Target, the ribosomal processing cysteine protease Prp from Desulfuribacillus (possibly a single domain): MVEIKIAKNSLDEIVSLQVNGHAGYADAGQDIVCSAVSILTFNTINSIEHFLKAKLHPEATSLGSLECDFPVLEEVGAQEKMQLLLQSMLFGLRAIEENYKDFIAIKINYV

Starting antibody Fv, heavy and light variable domains: VH: QVQLVQSGAEVKKPGASVKVSCKASGYTFTNYEIVWVRQAPGQGLEWMGDLRIRSDKAFYSENFKGRVTMTRDTSTSTVYMELSSLRSEDTAVYYCARSKNNLFGLAHWGQGTLVTVSS VL: DIQMTQSPSSLSASVGDRVTITCQASQDISGALSWYQQKPGKAPKLLIYYADSLGDGVPSRFSGSGSGQDYTLTISSLQPEDFATYYCLQEYKYPETFGQGTKLEIK

The site ran along target E49 to E59, with K53, K55 and H57 in a loop, and took in an acidic stretch from D69 to E75. Heavy CDR-H3 lay against the loop, heavy E33, light E91 and light E96 paired with target K55, and light Y50 rested on target H50 and K53.

All structures here were modelled, and every verdict on binding is a prediction drawn from those models, not a measurement. Numbering is sequential along each chain. Each step changed the template, meaning the best design up to that point.

## Step 1: heavy 101, light 50

Heavy N101→L / light Y50→I sent predicted binding sharply down. Heavy N101 had hydrogen-bonded to target E75, and light Y50 to target H50. Neither aliphatic replacement could make such a bond, but the complex could not be modelled reliably, and the two effects were inseparable.

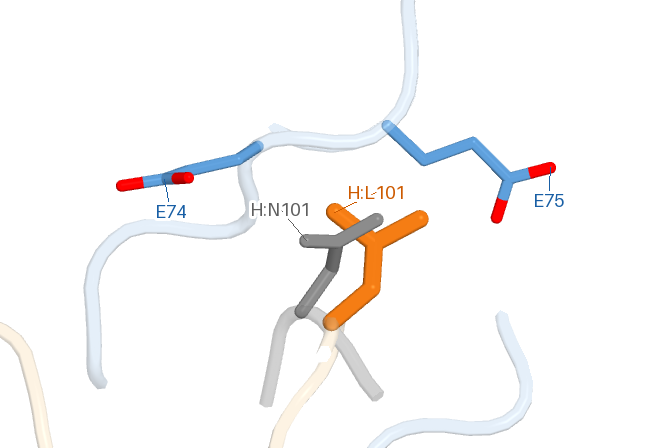
Heavy N101→L near target E74 and E75, with the old side chain gray, the new one orange and target residues blue. Only one of the repeated predictions is pictured each time, with dashes for its possible hydrogen bonds; the discussion ignores those that don't recur across predictions.

## Step 2: heavy 32 and 104

Heavy Y32→F / F104→G had far lower predicted affinity than the template. No dependable pose emerged. The changes removed the hydroxyl that bonded to target E74 and the ring that lay across target E49, K53, A54 and K55. Losing the ring seemed the larger injury, though it was not tested alone.

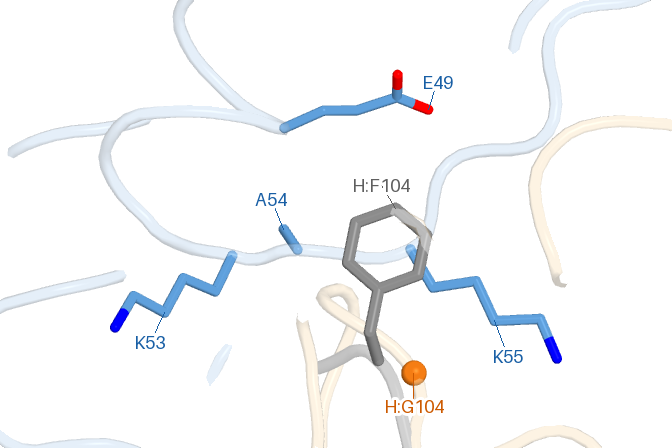
Heavy F104→G, laid onto the earlier pose, with target E49, K53, A54 and K55.

## Step 3: heavy 107, light 92 and 94

Heavy A107→G / light Y92→D / light Y94→R probably left the antibody binding more tightly, and this became the template. Light R94 kept the tyrosine's packing on target H57, adding a hydrogen bond to it and a salt bridge to target E59. Light 92 only grazed the target and heavy 107 made no lasting contact. The arginine was the visible difference, but the credit could not be divided.

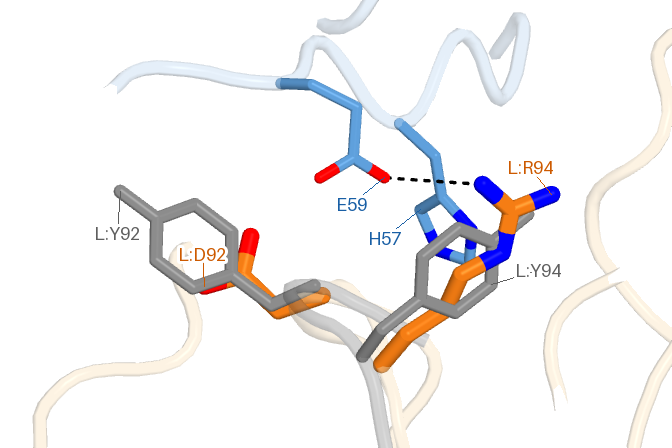
Light Y94→R and Y92→D with target H57 and E59.

## Step 4: heavy 52, light 50

With heavy R52→I / light Y50→F, predicted binding stayed put, and so did the template. The isoleucine gave up a hydrogen bond to the backbone of target L56, while the phenylalanine still covered target H50 and K53. Apparently the ring at light 50 mattered more than its hydroxyl.

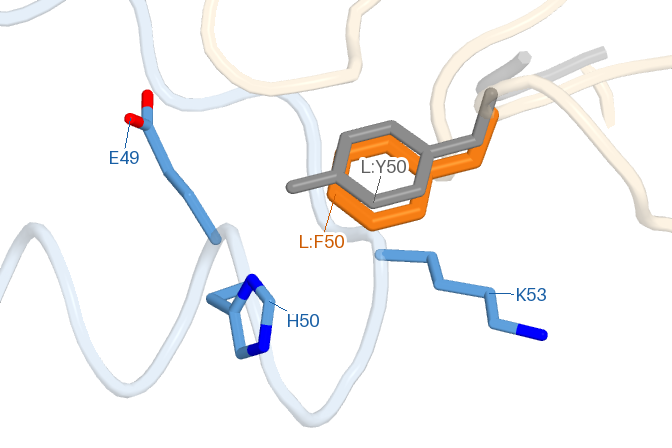
Light Y50→F beside target E49, H50 and K53.

## Step 5: light 91

Light E91→K put predicted affinity far below the template's. The glutamate, in CDR-L3, had formed a salt bridge with target K55. Reversing its charge presumably set lysine against lysine in the middle of the interface, and no convincing pose remained.

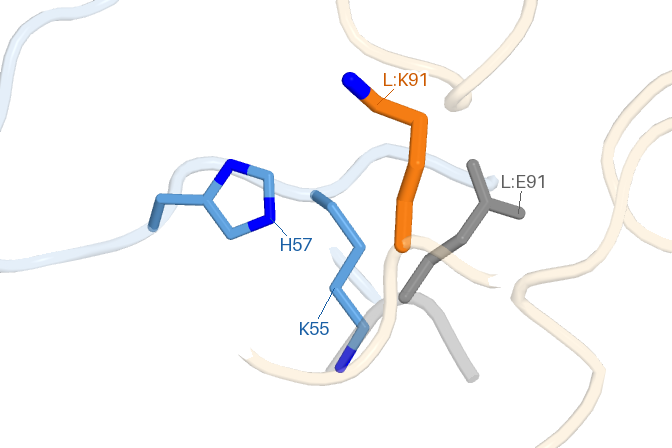
Light E91→K with target K55 and H57.

## Step 6: heavy 32 and 59, light 53

Heavy Y32→R / heavy F59→L / light S53→Y most likely weakened binding a great deal. Heavy R32 did form a salt bridge with target E74, and heavy 59 stayed out of steady contact. But light Y53 traded the serine's hydrogen bond to target K53 for packing, and light R94 and E96 lost their hydrogen bonds to target H57. An attractive new charge pair did not rescue the combination.

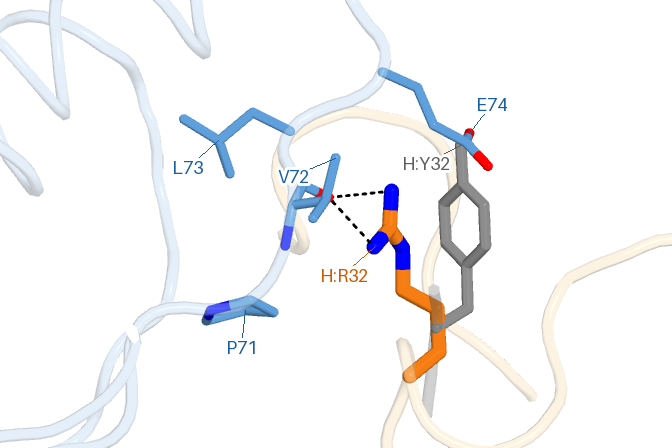
Heavy Y32→R with target P71, V72, L73 and E74.

## Step 7: light 94

For light R94→H, computed binding held level, and the arginine was retained. Histidine still leaned on target H57, without the hydrogen bond or the salt bridge to target E59. Those polar contacts thus seemed to be worth less than step 3 had suggested.

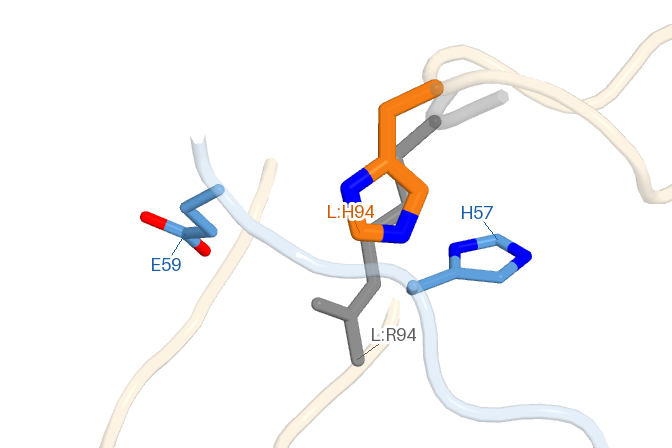
Light R94→H with target H57 and E59.

## Step 8: heavy 59 and 102, light 53

Heavy F59→L / heavy N102→D / light S53→D was far weaker than the template in prediction. It gave no trustworthy pose. Heavy N102 had bonded backbone to backbone with target K55, which aspartate could also do in principle. A negative charge near target E74 and E75 was a plausible problem, although light S53, a hydrogen-bond partner of target K53, had changed too.

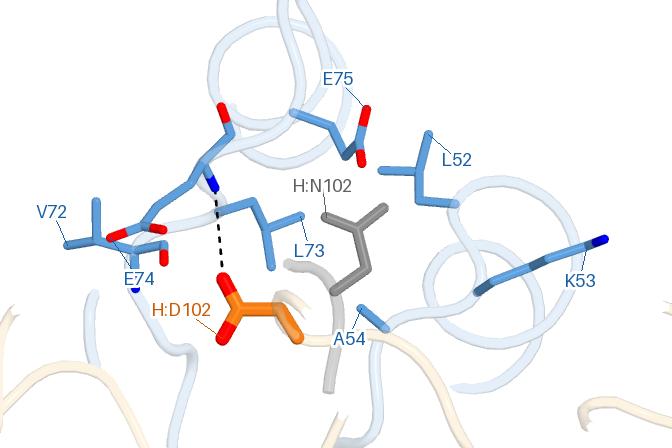
Heavy N102→D among target L52 to A54 and V72 to E75.

## Step 9: light 49, 50 and 94

Light Y49→I / Y50→D / R94→L probably loosened binding greatly. With no reliable complex to inspect, I could only note what had gone: both aromatic rings beside target K53, and the arginine's contacts with target H57 and E59. The aspartate may also have been unwelcome near target E49.

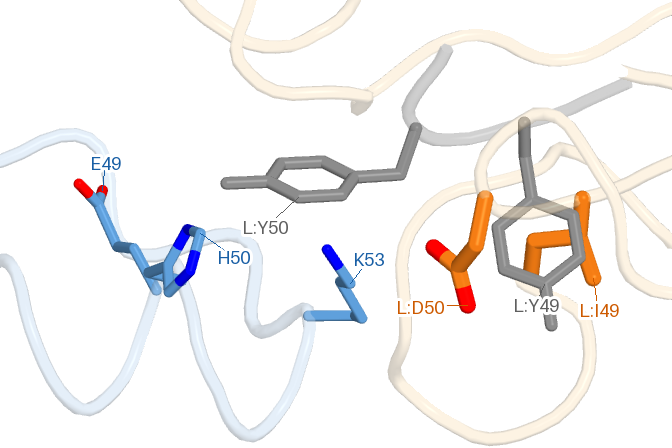
Light Y50→D and Y49→I with target E49, H50 and K53.

## Step 10: heavy 104

Heavy F104→Y left predicted binding where it was, and was not carried forward. The tyrosine covered target K53, A54 and K55 as the phenylalanine had, and its backbone hydrogen-bonded to that of K53. Either ring appeared to suit this surface.

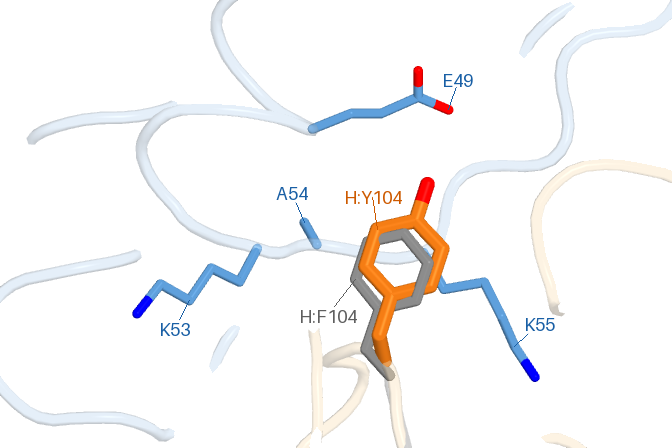
Heavy F104→Y against target E49, K53, A54 and K55.

## Step 11: heavy 50 and 55

Heavy D50→Y / S55→Y had a predicted affinity similar to the template's, which stood. Both CDR-H2 positions went from glancing contact to real packing, on target H57 and D69 respectively. Heavy E33 gained a hydrogen bond to target H57, but light E91 and E96 lost theirs and heavy R52 released target L56, so gains and losses may have cancelled.

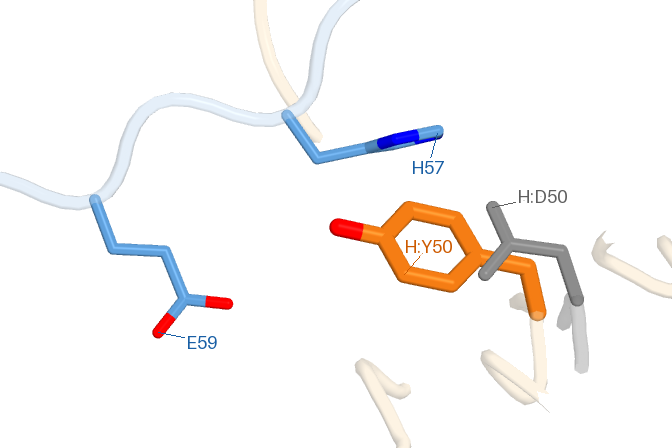
Heavy D50→Y with target H57 and E59.

## Step 12: light 49

Light Y49→I alone probably made binding much weaker. This framework tyrosine had only brushed target K53, and isoleucine made no steady contact, too small a difference to explain the drop. Light D92 now sat close to target E49, an unfavorable pairing of like charges. Perhaps the tyrosine had helped position the surrounding loops.

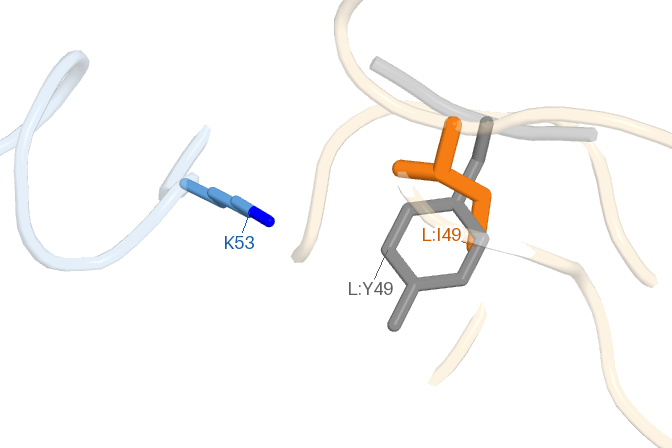
Light Y49→I beside target K53.

## Step 13: light 50

With light Y50→W, predicted binding went down. Tryptophan kept the packing on target K53 but lost target H50, and light R94 lost its hydrogen bond to target H57. Being aromatic was evidently not enough; the larger ring system seemed to fit less well.

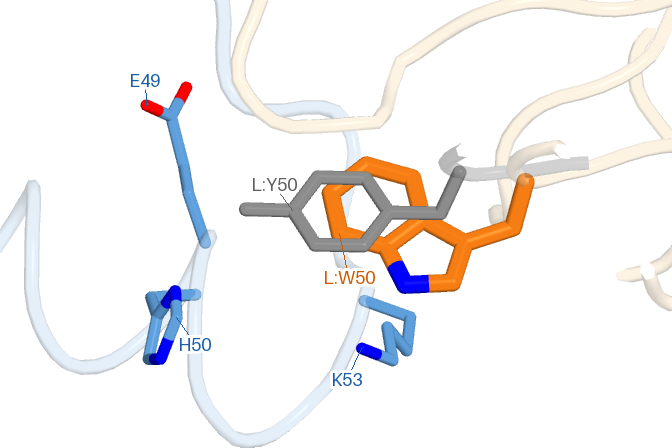
Light Y50→W with target E49, H50 and K53.

## Step 14: heavy 102 and 104, light 53

Heavy N102→G / heavy F104→L / light S53→T fell far short of the template in predicted affinity. Threonine preserved the hydrogen bond to target K53. Glycine, however, lost the backbone bond to target K55, and leucine packed on K55 alone, leaving target K53 and A54. That pointed to the CDR-H3 pair, whose losses were not made good by new contacts elsewhere.

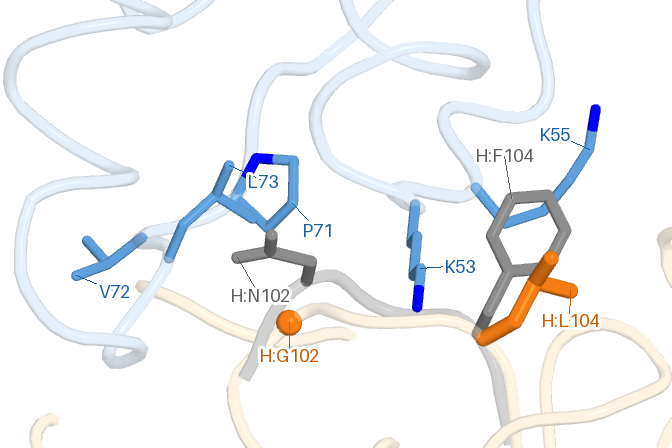
Heavy N102→G and F104→L, the old binder laid onto the new pose, with target K53, K55 and P71 to L73.

## Step 15: heavy 54

Heavy R54→Y probably tightened binding, and the variant became the template. The arginine in CDR-H2 had scarcely reached target V72, whereas tyrosine settled on target D69 and P71. Aromatic rings pack well on proline, which may explain why one outdid a positive charge beside an acidic stretch. The gain came even though light R94 lost its polar contacts with target H57 and E59.

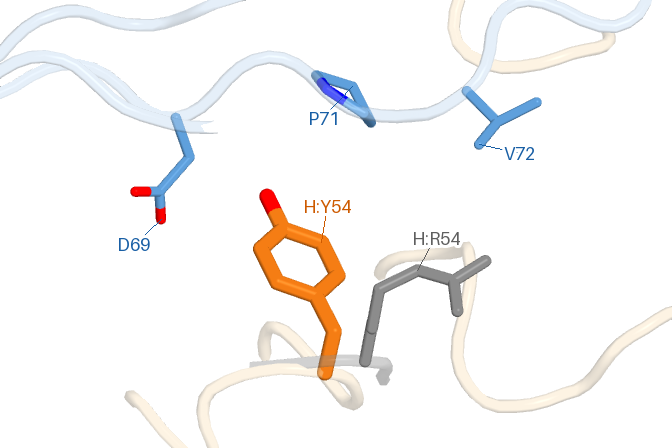
Heavy R54→Y with target D69, P71 and V72.

## Step 16: light 50

For light Y50→R, predicted binding dropped steeply. The tyrosine had both packed on and hydrogen-bonded to target H50; arginine touched only target K53, a like charge. Heavy F104 also came off target E49. As with tryptophan, losing target H50 went with a poorer prediction.

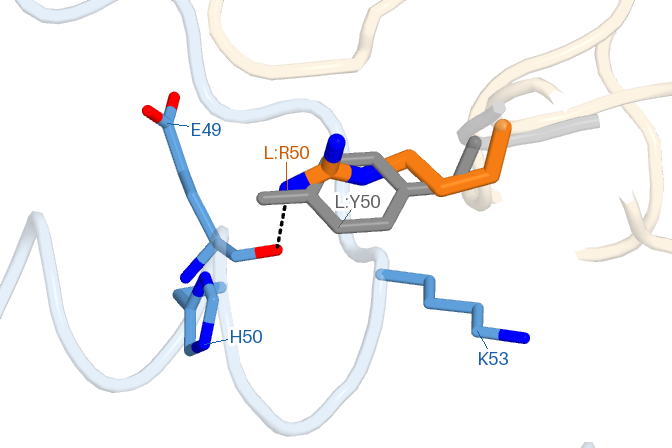
Light Y50→R with target E49, H50 and K53.

## Step 17: heavy 59, light 94

Heavy F59→K / light R94→N had higher predicted affinity than the template, and replaced it. Heavy K59 packed on target E59 as the phenylalanine had, while light N94 withdrew from target H57. Heavy R52 left target D69 and the loop backbone to pack on H57 and form a salt bridge with E59, and heavy E33 gained a hydrogen bond to H57. This rearrangement may have supplied the gain, but neither change was isolated.

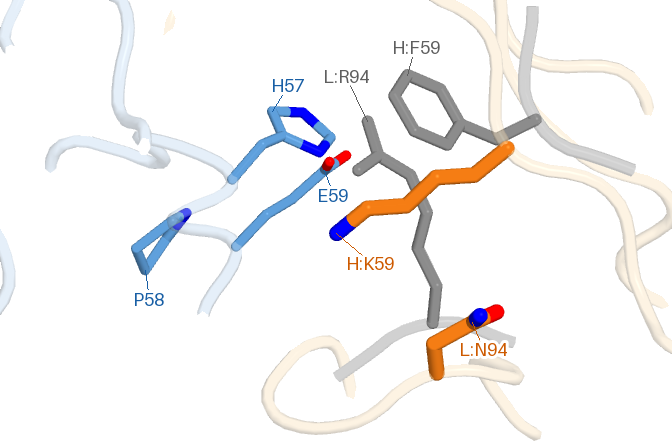
Heavy F59→K and light R94→N with target H57, P58 and E59.

## What the target wants

The best design carried heavy R54→Y / F59→K / A107→G and light Y92→D / Y94→N, and was predicted to bind far better than the start.

Final sequence: VH: QVQLVQSGAEVKKPGASVKVSCKASGYTFTNYEIVWVRQAPGQGLEWMGDLRIYSDKAKYSENFKGRVTMTRDTSTSTVYMELSSLRSEDTAVYYCARSKNNLFGLGHWGQGTLVTVSS VL: DIQMTQSPSSLSASVGDRVTITCQASQDISGALSWYQQKPGKAPKLLIYYADSLGDGVPSRFSGSGSGQDYTLTISSLQPEDFATYYCLQEDKNPETFGQGTKLEIK

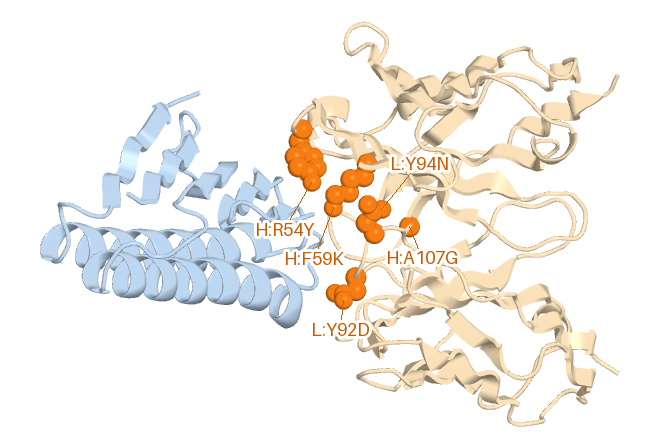
The final complex, target pale blue and binder pale orange, with side chains that differ from the start as orange spheres.

The predictions favored a binder built around target K53 to K55. That meant phenylalanine or tyrosine at heavy 104, asparagine at heavy 102 with its backbone paired to the loop, and acids at light 91 and 96 to receive target K55. Target H50 and K53 were best covered by tyrosine or phenylalanine at light 50, with tyrosine kept at light 49 and, less certainly, a small hydrogen-bonding residue at light 53.

Along the acidic stretch, the models favored tyrosine at heavy 54 against target P71. The best design also had heavy Y32 bonded to target E74, and basic side chains at heavy 52, 57 and 100 meeting target E59, E67/D69 and E75 respectively. Light 94 was comparatively forgiving.

The predictions argued against lysine at light 91, tryptophan or arginine at light 50, and isoleucine at light 49. Shrinking heavy 104 or replacing heavy N102 also looked costly, though only in combination with other changes.